# Shaping a minibinder interface on an NADPH-dependent oxidoreductase

Target, an NADPH-dependent oxidoreductase from Actinomycetes: MTDLRQHAPERMIPPTDPPSVPVTVLIGNPRRGSRTAAVARHVTGALRTGLAELGVRLGEPHPVDLAELGADLPSRLIAGTAAHAPLEQVLARVRGPGLLVVVSPTFKGSYTGLLKLFLDMLPREGLLPGTVAVPVMTAGWAQHRYVADAQLRPLLVELGAVVPVRGLAVLEEEFGDLDAAVAGWTTAAAPVLAAVLRSCQTPSVGPHRPAEPVPVHQPAQLR

Starting minibinder: MRRPRLDDEDLEYLEFAMSYLRNRIKYGGDPNNPTYRRLFEALAEVLREYSSDRNFIEFAEEFV

Predicted complex (target, then binder):
């Protein structure tokens, strides 16, 4: 006689949870296995925990690590994404809506050129309405502590993101304990992010048809 | 109390995001998109909850 163990799930009637918030994590370092990718994981993990405590469930983070898209990524971007359906799908994922965590090392006082090239391939409309972004940068020097807000934030706002929290700079001296490095920032950021992300889960007032996507397409754009 | 405090710089970044949203609603190409209004109201609620500064509270109430 097989031992039938009664498995009573602890769950009560499932709560009527809102759907999870889509999360895309864009990592602009050209090198695989970078500390930038580690920072991205720790920031995203801290936000997932902090937002969950405030009633906002993040979905499974979808990483877009530019170092993992192949050494020929710059050539493929320049050739145009219409010829590369998987790259088109990656770009479409970054458009949102949802939470977009953008993480870049500081190269020459700014985000990487590879990150900028990738984002230049977004359509003219840029990011979709309802995209909430978090700018994160790593830096070797304390004087670059403001680079996330001085450089990366204006780019994300230009692309159409709402960036309602200060940017995060993680100094290389802090890499020994990334959980500690992100904790203070997360404490301040989480309640703001929870409020805006929760509002994105509320249905529209009425049926909304997208505006006709007919920007004037200039031949001078990147080909 | 365990609720985090937002310092004045945190509130200024939040206010900047609200100003951006106000401009998209007032002057943007899709004035009927309710998403920007929802985001603005969510941030206004945070300002009212986390600020005792009358200027921030007045800013949060102007758009409504």
């Amino acid at each position: 006689m097989t031992d039938l163990r009664q498995h009573a799930p602890e769950r009560m009637i499932p709560p009527t949870d809102p759907p999870s918030v889509p999360v895309t994590v864009l990592i602009g370092n050209p090198r695989r296995g970078s500390r930038t990718a580690a920072v991205a994981r720790h920031v995203t993990g801290a936000l997932r925990t902090g937002l969950a405590e405030l009633g906002v469930r993040l979905g499974e983070p979808h990483p877009v690590d530019l170092a993992e898209l192949g050494a020929d990524l710059p050539s493929r971007l320049i050739a145009g994404t219409a010829a590369h359906a998987p790259l088109e799908q990656v770009l479409a994922r970054v458009r949102g809506p949802g939470l977009l965590v953008v993480v870049s090392p500081t190269f020459k006082g700014s985000y990487t050129g590879l990150l900028k090239l990738f984002l230049d391939m977004l359509p003219r409309e840029g990011l979709l309405p309802g995209t909430v972004a978090v700018p994160v940068m790593t830096a070797g020097w304390a004087q670059h502590r403001y680079v996330a807000d001085a450089q990366l934030r204006p780019l994300l706002v230009e692309l159409g993101a709402v960036v309602p929290v200060r940017g995060l700079a993680v100094l290389e001296e802090e890499f020994g304990d990334l959980d500690a490095a992100v904790a203070g920032w997360t404490t301040a950021a989480a309640p703001v992010l929870a409020a805006v992300l929760r509002s994105c889960q509320t249905p529209s007032v009425g049926p909304h048809r997208p505006a006709e996507p007919v920007p004037v397409h200039q031949p001078a754009q990147l080909r | 109390m365990r609720r985090p405090r937002l310092d004045d710089e945190d509130l200024e970044y939040l206010e900047f995001a609200m100003s951006y949203l106000r401009n998209r609603i007032k002057y943007g190409g899709d004035p009927n998109n309710p998403t920007y209004r929802r985001l603005f109201e969510a941030l206004a609620e945070v300002l009212r909850e986390y600020s005792s500064d009358r200027n921030f509270i007045e800013f949060a109430e102007e758009f409504v």

The site combined a largely nonpolar target surface, including Val157, Val162, Pro164, Val192 and Val196, with the charged Asp149, Arg153 and Arg166. The 64-residue binder met it with two helices and their adjoining loops. Below, residues numbered above 64 belong to the target, and all mutations are in the binder. Each variant was built on and compared with the reference, the best design up to that point. All structures and effects were computed, not measured.

## The binder's loops and first helix

Asn33Leu changed a loop residue that had no steady contact with the target. The complex was predicted to be about as stable as before. Leucine found no lasting partner either, so its nonpolar surface probably went unused.

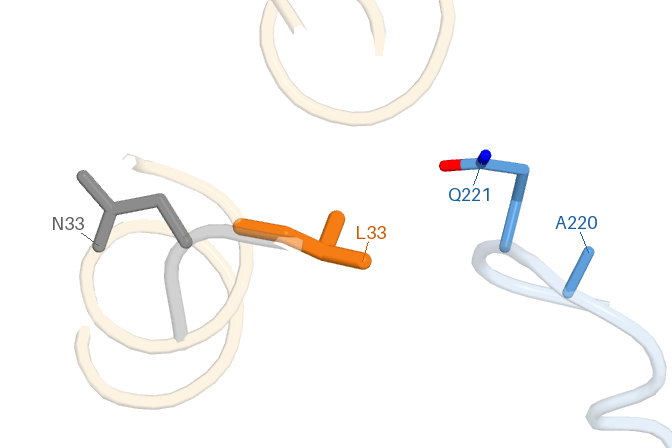
Asn33Leu near the target's Ala220 and Gln221, with the old side chain in gray, the new one in orange and target residues in blue. These views use one predicted model apiece and draw its polar contacts as dashes; the text counts only contacts that most of the models share.

Leu6Gln altered an N-terminal loop residue that rested against Ala188 and Val192. This variant was expected to be a far weaker binder. No reliable binding pose emerged, suggesting that a polar amide could not replace leucine on this hydrophobic patch.

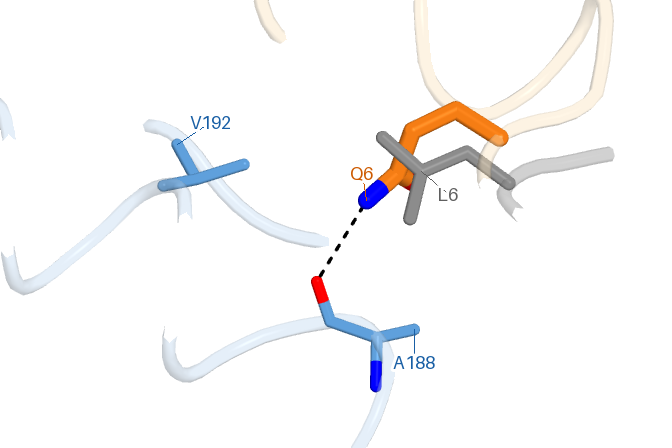
Leu6Gln with the target's Ala188 and Val192.

Asp10Glu and Arg22Ala came together in the first helix, where Asp10 formed a salt bridge with Arg166 and Arg22 had no steady partner. Predicted stability hardly changed. The binder shifted, but Glu10 kept the bridge and packed against Arg166, while Ala22 stayed clear. Preserving the charge plausibly made the longer side chain tolerable.

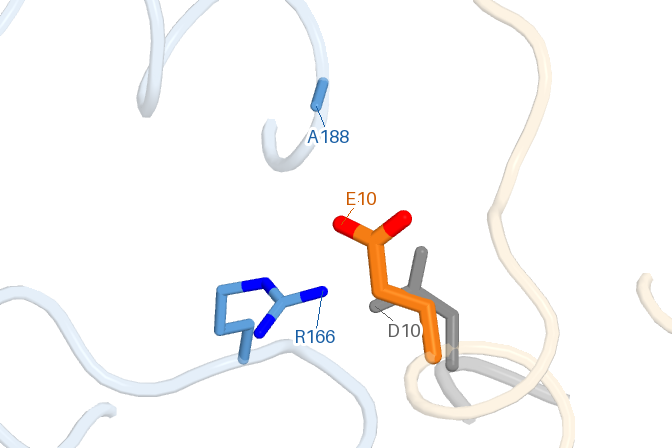
Asp10Glu with the target's Arg166 and Ala188, the old binder overlaid on the new pose.

Asp10Ser put a small, neutral side chain in place of that same salt-bridging aspartate. The mutation was predicted to destabilize the complex. Serine still hydrogen-bonded to Arg166, but a hydroxyl presumably could not match the attraction between opposite charges.

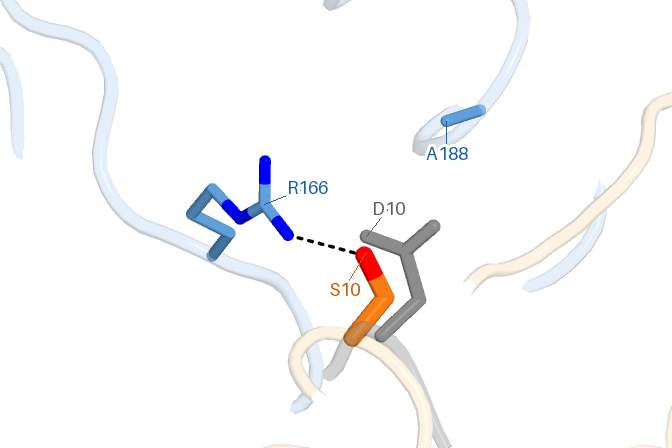
Asp10Ser beside the target's Arg166 and Ala188.

Ala17Val was paired with Asp30Ile. Ala17 sat against Pro164 from the first helix, while Asp30, in a loop, only grazed Ala211. A far weaker binder was expected, and the variant had no dependable pose. Branched valine may have crowded the space beside Pro164, though the two mutations could not be separated.

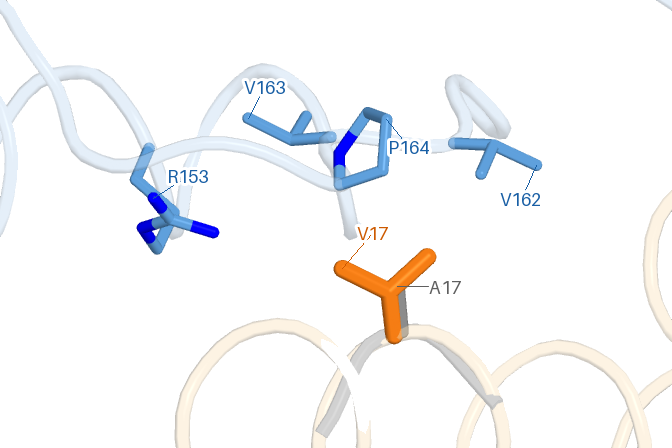
Ala17Val with the target's Arg153, Val162, Val163 and Pro164, the variant overlaid on the earlier pose.

Tyr13Arg replaced a first-helix residue that hydrogen-bonded to Asp149 and packed against Asp149, Arg153 and Arg166. It was predicted to destabilize the complex severely. The binder could no longer be placed with confidence, probably because it had lost the aromatic ring and brought a positive charge between two target arginines.

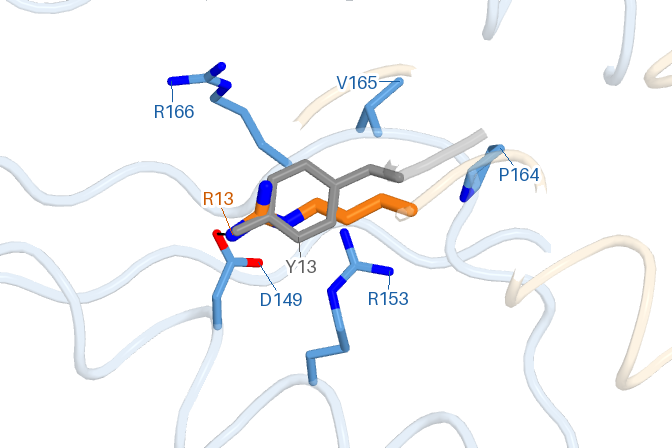
Tyr13Arg among the target's Asp149, Arg153 and Arg166.

## From Val157 across the nonpolar surface

Arg24Glu reversed the charge of a first-helix residue that barely reached Gly160. Binding was expected to be about equally strong. Glutamate made no steady contact, and in this reference there had apparently been little to lose.

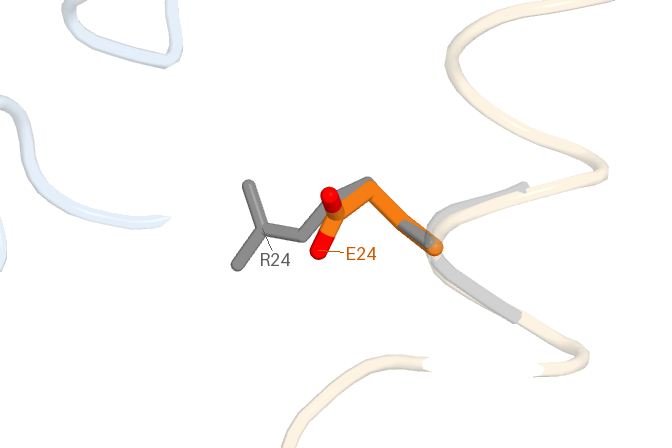
Arg24Glu, with the old binder overlaid on the new pose and no target residue close enough to draw.

Tyr20Val shrank the side chain that lay against Val157, one helical turn earlier. The variant was expected to be a stronger binder and became the reference. Val20 kept the Val157 contact, while the binder's Arg24 now packed on Gly160 and hydrogen-bonded to the backbone of Val157 and Gly160. Removing the bulky ring may have let the arginine reach the surface.

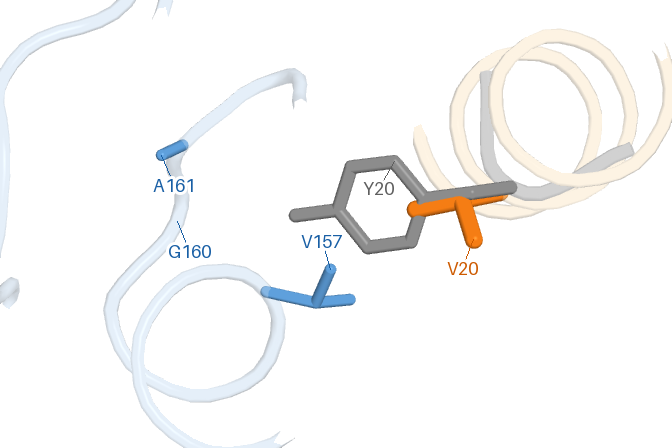
Tyr20Val with the target's Val157, Gly160 and Ala161.

In the second helix, Leu39Met changed a residue touching Val196 and Cys200. It was predicted to stabilize the complex and was carried forward. Methionine kept both partners and added Gly130 and Val162. Its longer, flexible side chain likely filled this hollow better, even though the binder's Ala42 and Leu43 lost contact with Val196.

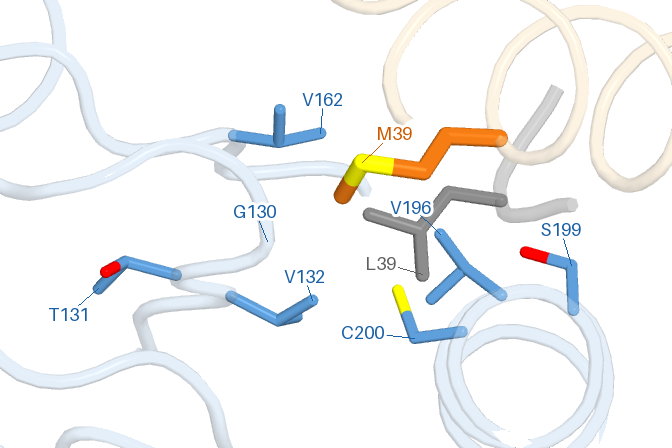
Leu39Met among the target's Gly130, Val162, Val196 and Cys200.

Leu14Thr and Leu21Thr introduced polar groups where the first helix packed on Val192 and Val162, respectively. Predicted binding stayed roughly level. In a shifted pose, Thr14 hydrogen-bonded to the backbone of Pro164, and Thr21 only brushed Val162. The hydrogen bond and added packing from the second helix may have offset the lost leucine contacts.

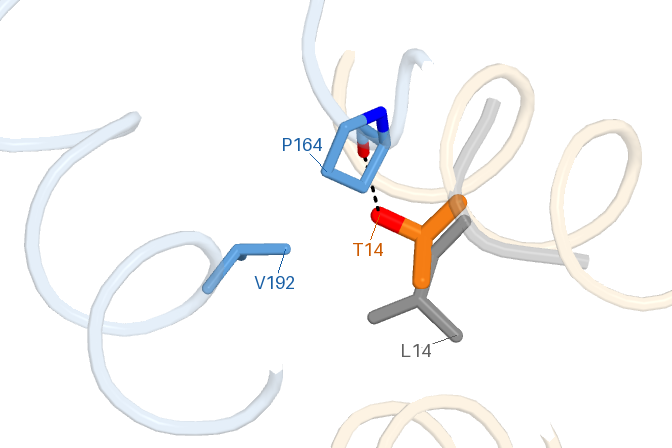
Leu14Thr with the target's Pro164 and Val192.

Leu14Val was combined with Asp30Pro. Leu14 rested on Val192, whereas Asp30 had no steady partner. Together they were expected to give a stronger binder, which became the reference. Val14 stayed on Val192, joined by the binder's Val46, and Pro30 remained off the target. Snugger packing or a stiffer loop could have been responsible, but neither mutation was tested alone.

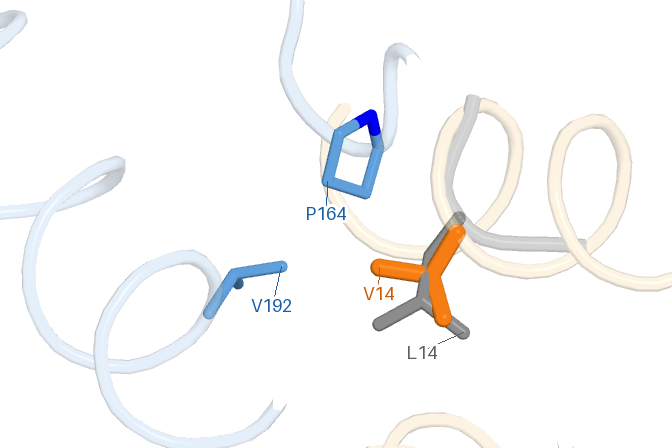
Leu14Val beside the target's Pro164 and Val192.

## The N-terminal region and Arg166

Arg2Ile changed a loop residue with no lasting target contact. It was predicted neither to stabilize nor to destabilize the complex appreciably. Isoleucine also stayed away from the surface, which probably explains the indifference.

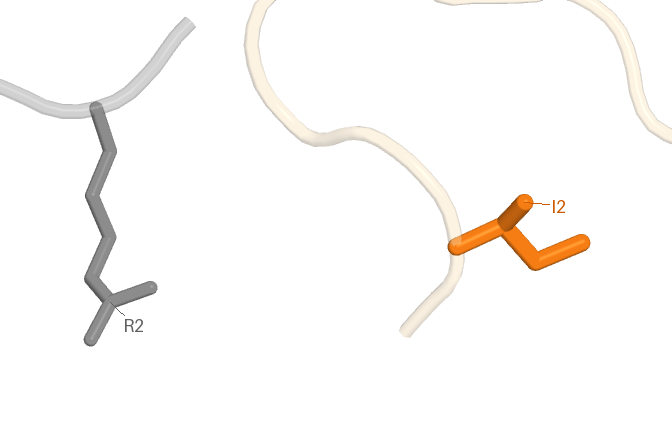
Arg2Ile, with the old binder overlaid on the new pose and no target residue within drawing range.

Glu9Asp shortened a first-helix residue that both packed against Arg166 and formed a salt bridge with it. The variant was expected to bind much like the reference. Aspartate scarcely reached the arginine, but the binder's Asp7 and Asp10 still paired with it, perhaps making this bridge dispensable.

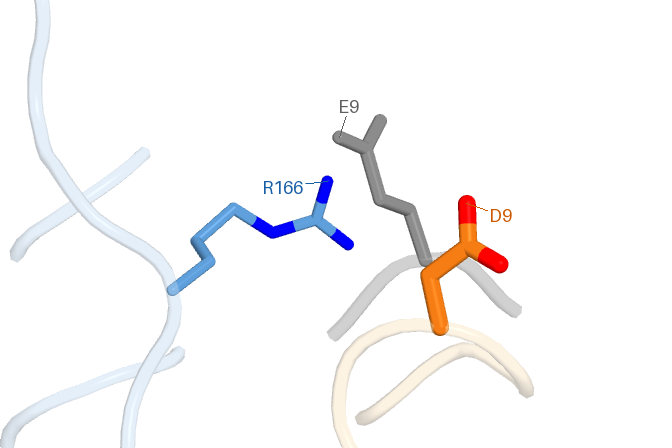
Glu9Asp with the target's Arg166.

Asp7Asn removed the charge from the loop residue that bridged to Arg166. Predicted stability was essentially unchanged. Asparagine retained a hydrogen bond to the arginine, which apparently sufficed while the binder's Glu9 and Asp10 supplied negative charge.

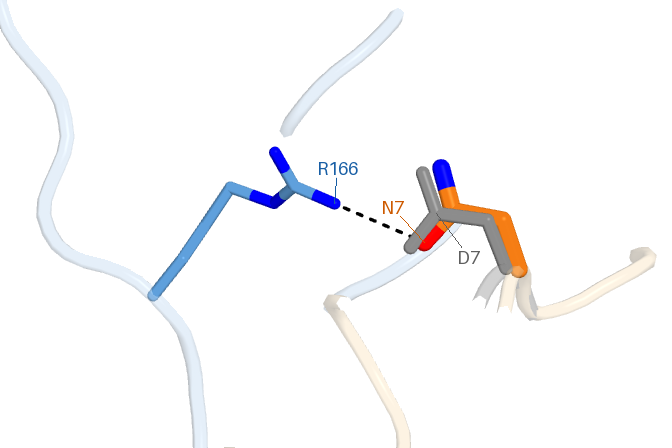
Asp7Asn next to the target's Arg166.

## Pro164 and the surrounding surface

Ala17Ile enlarged the small residue facing Pro164. The complex was predicted to be strongly destabilized. Isoleucine touched both Val163 and Pro164, but the binder's Tyr13 lost its packing on Asp149, Val20 left Val157, and Leu43 left Pro164. The extra bulk seemed to prop the two surfaces apart.

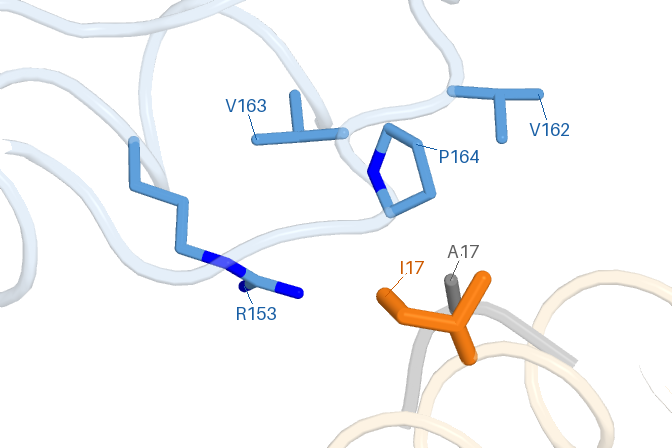
Ala17Ile with the target's Arg153, Val162, Val163 and Pro164.

Asp10Tyr exchanged the aspartate paired with Arg166 for an aromatic residue. A weaker binder was expected. Tyrosine hydrogen-bonded to Arg166 and packed against it and Ala188, yet the salt bridges from both binder positions 7 and 10 were gone. As with serine, neutral contacts appeared to be a poor substitute for charge here.

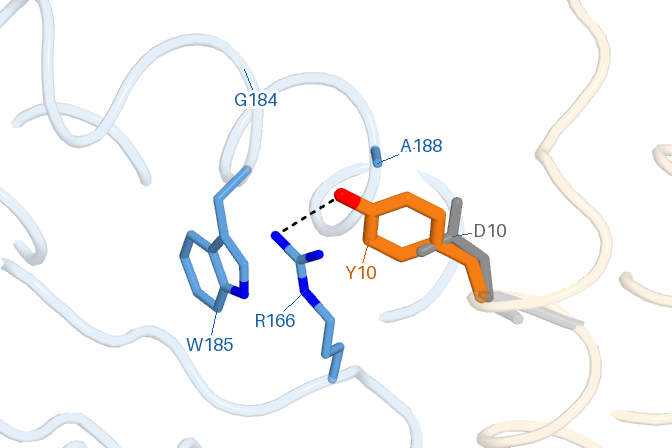
Asp10Tyr with the target's Arg166, Gly184, Trp185 and Ala188.

Pro4Ala trimmed a loop residue lying on Thr187 and Pro191. Expected binding strength remained about the same. Alanine held neither contact, suggesting that this edge of the interface contributed little.

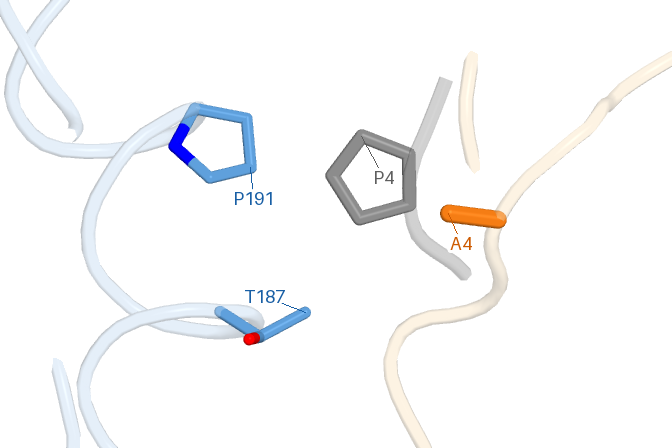
Pro4Ala near the target's Thr187 and Pro191.

Ala17Met came with Met39Leu, altering the alanine against Pro164 and the methionine spanning Gly130, Val162, Val196 and Cys200. The pair was predicted to destabilize the complex. Met17 touched Val162 and Val163 instead of Pro164, Leu39 kept only Cys200, and several neighboring contacts disappeared. The earlier comparison at position 39 suggested that leucine was partly responsible, and crowding at position 17 may have contributed.

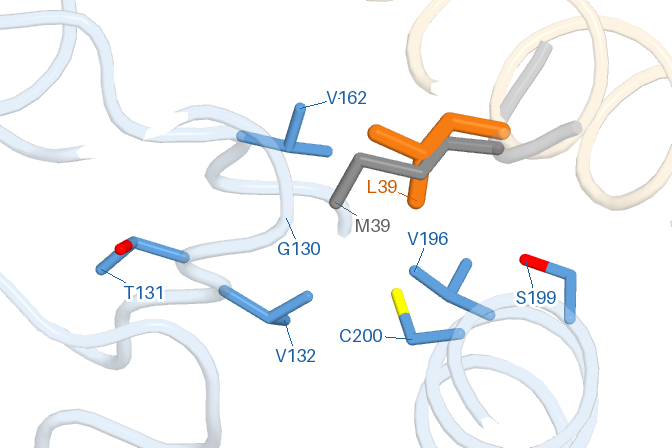
Met39Leu among the target's Gly130, Val162, Val196 and Cys200.

## The resulting interface

The best design carried Leu14Val, Tyr20Val, Asp30Pro and Leu39Met. It had a confidently modelled interface and was expected to be a far stronger binder than the starting design.

Final minibinder: MRRPRLDDEDLEYVEFAMSVLRNRIKYGGPPNNPTYRRMFEALAEVLREYSSDRNFIEFAEEFV

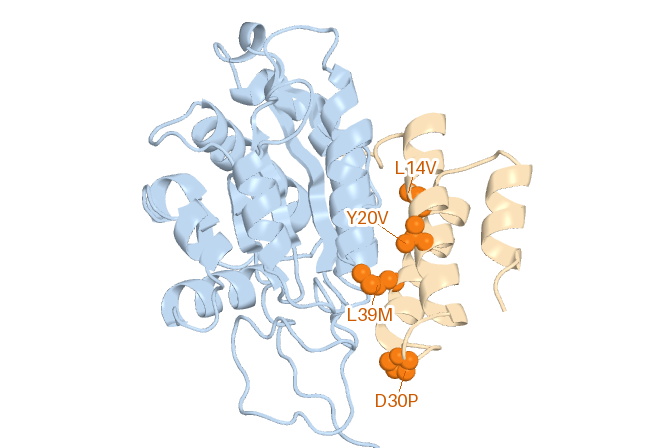
The final complex, with the target in pale blue, the binder in pale orange and the side chains that differ from the start as orange spheres.

## What this target wants from a binder

The predictions favored nonpolar side chains sized to their surroundings: leucine at binder position 6 against Ala188, valine at 20 against Val157, and methionine at 39 reaching from Gly130 and Val162 to Val196 and Cys200. Valine at 14 also suited Val192, although its benefit could not be separated from that of Pro30. Position 17 fared best as alanine against Pro164, since every variant with a larger residue there was predicted to bind more weakly.

On the polar side, the predictions favored tyrosine at 13, lying among Asp149, Arg153 and Arg166, and an acidic residue at 10 to pair with Arg166. The bridges from positions 7 and 9 could each be given up individually. Arg24 reached the target backbone once position 20 was smaller, but was not retested in that setting. Positions 2, 4 and 33 tolerated the mutations tried.

The changes to avoid, by these predictions, were a polar residue at 6, a neutral one at 10, a positive charge in place of Tyr13, and added bulk at 17.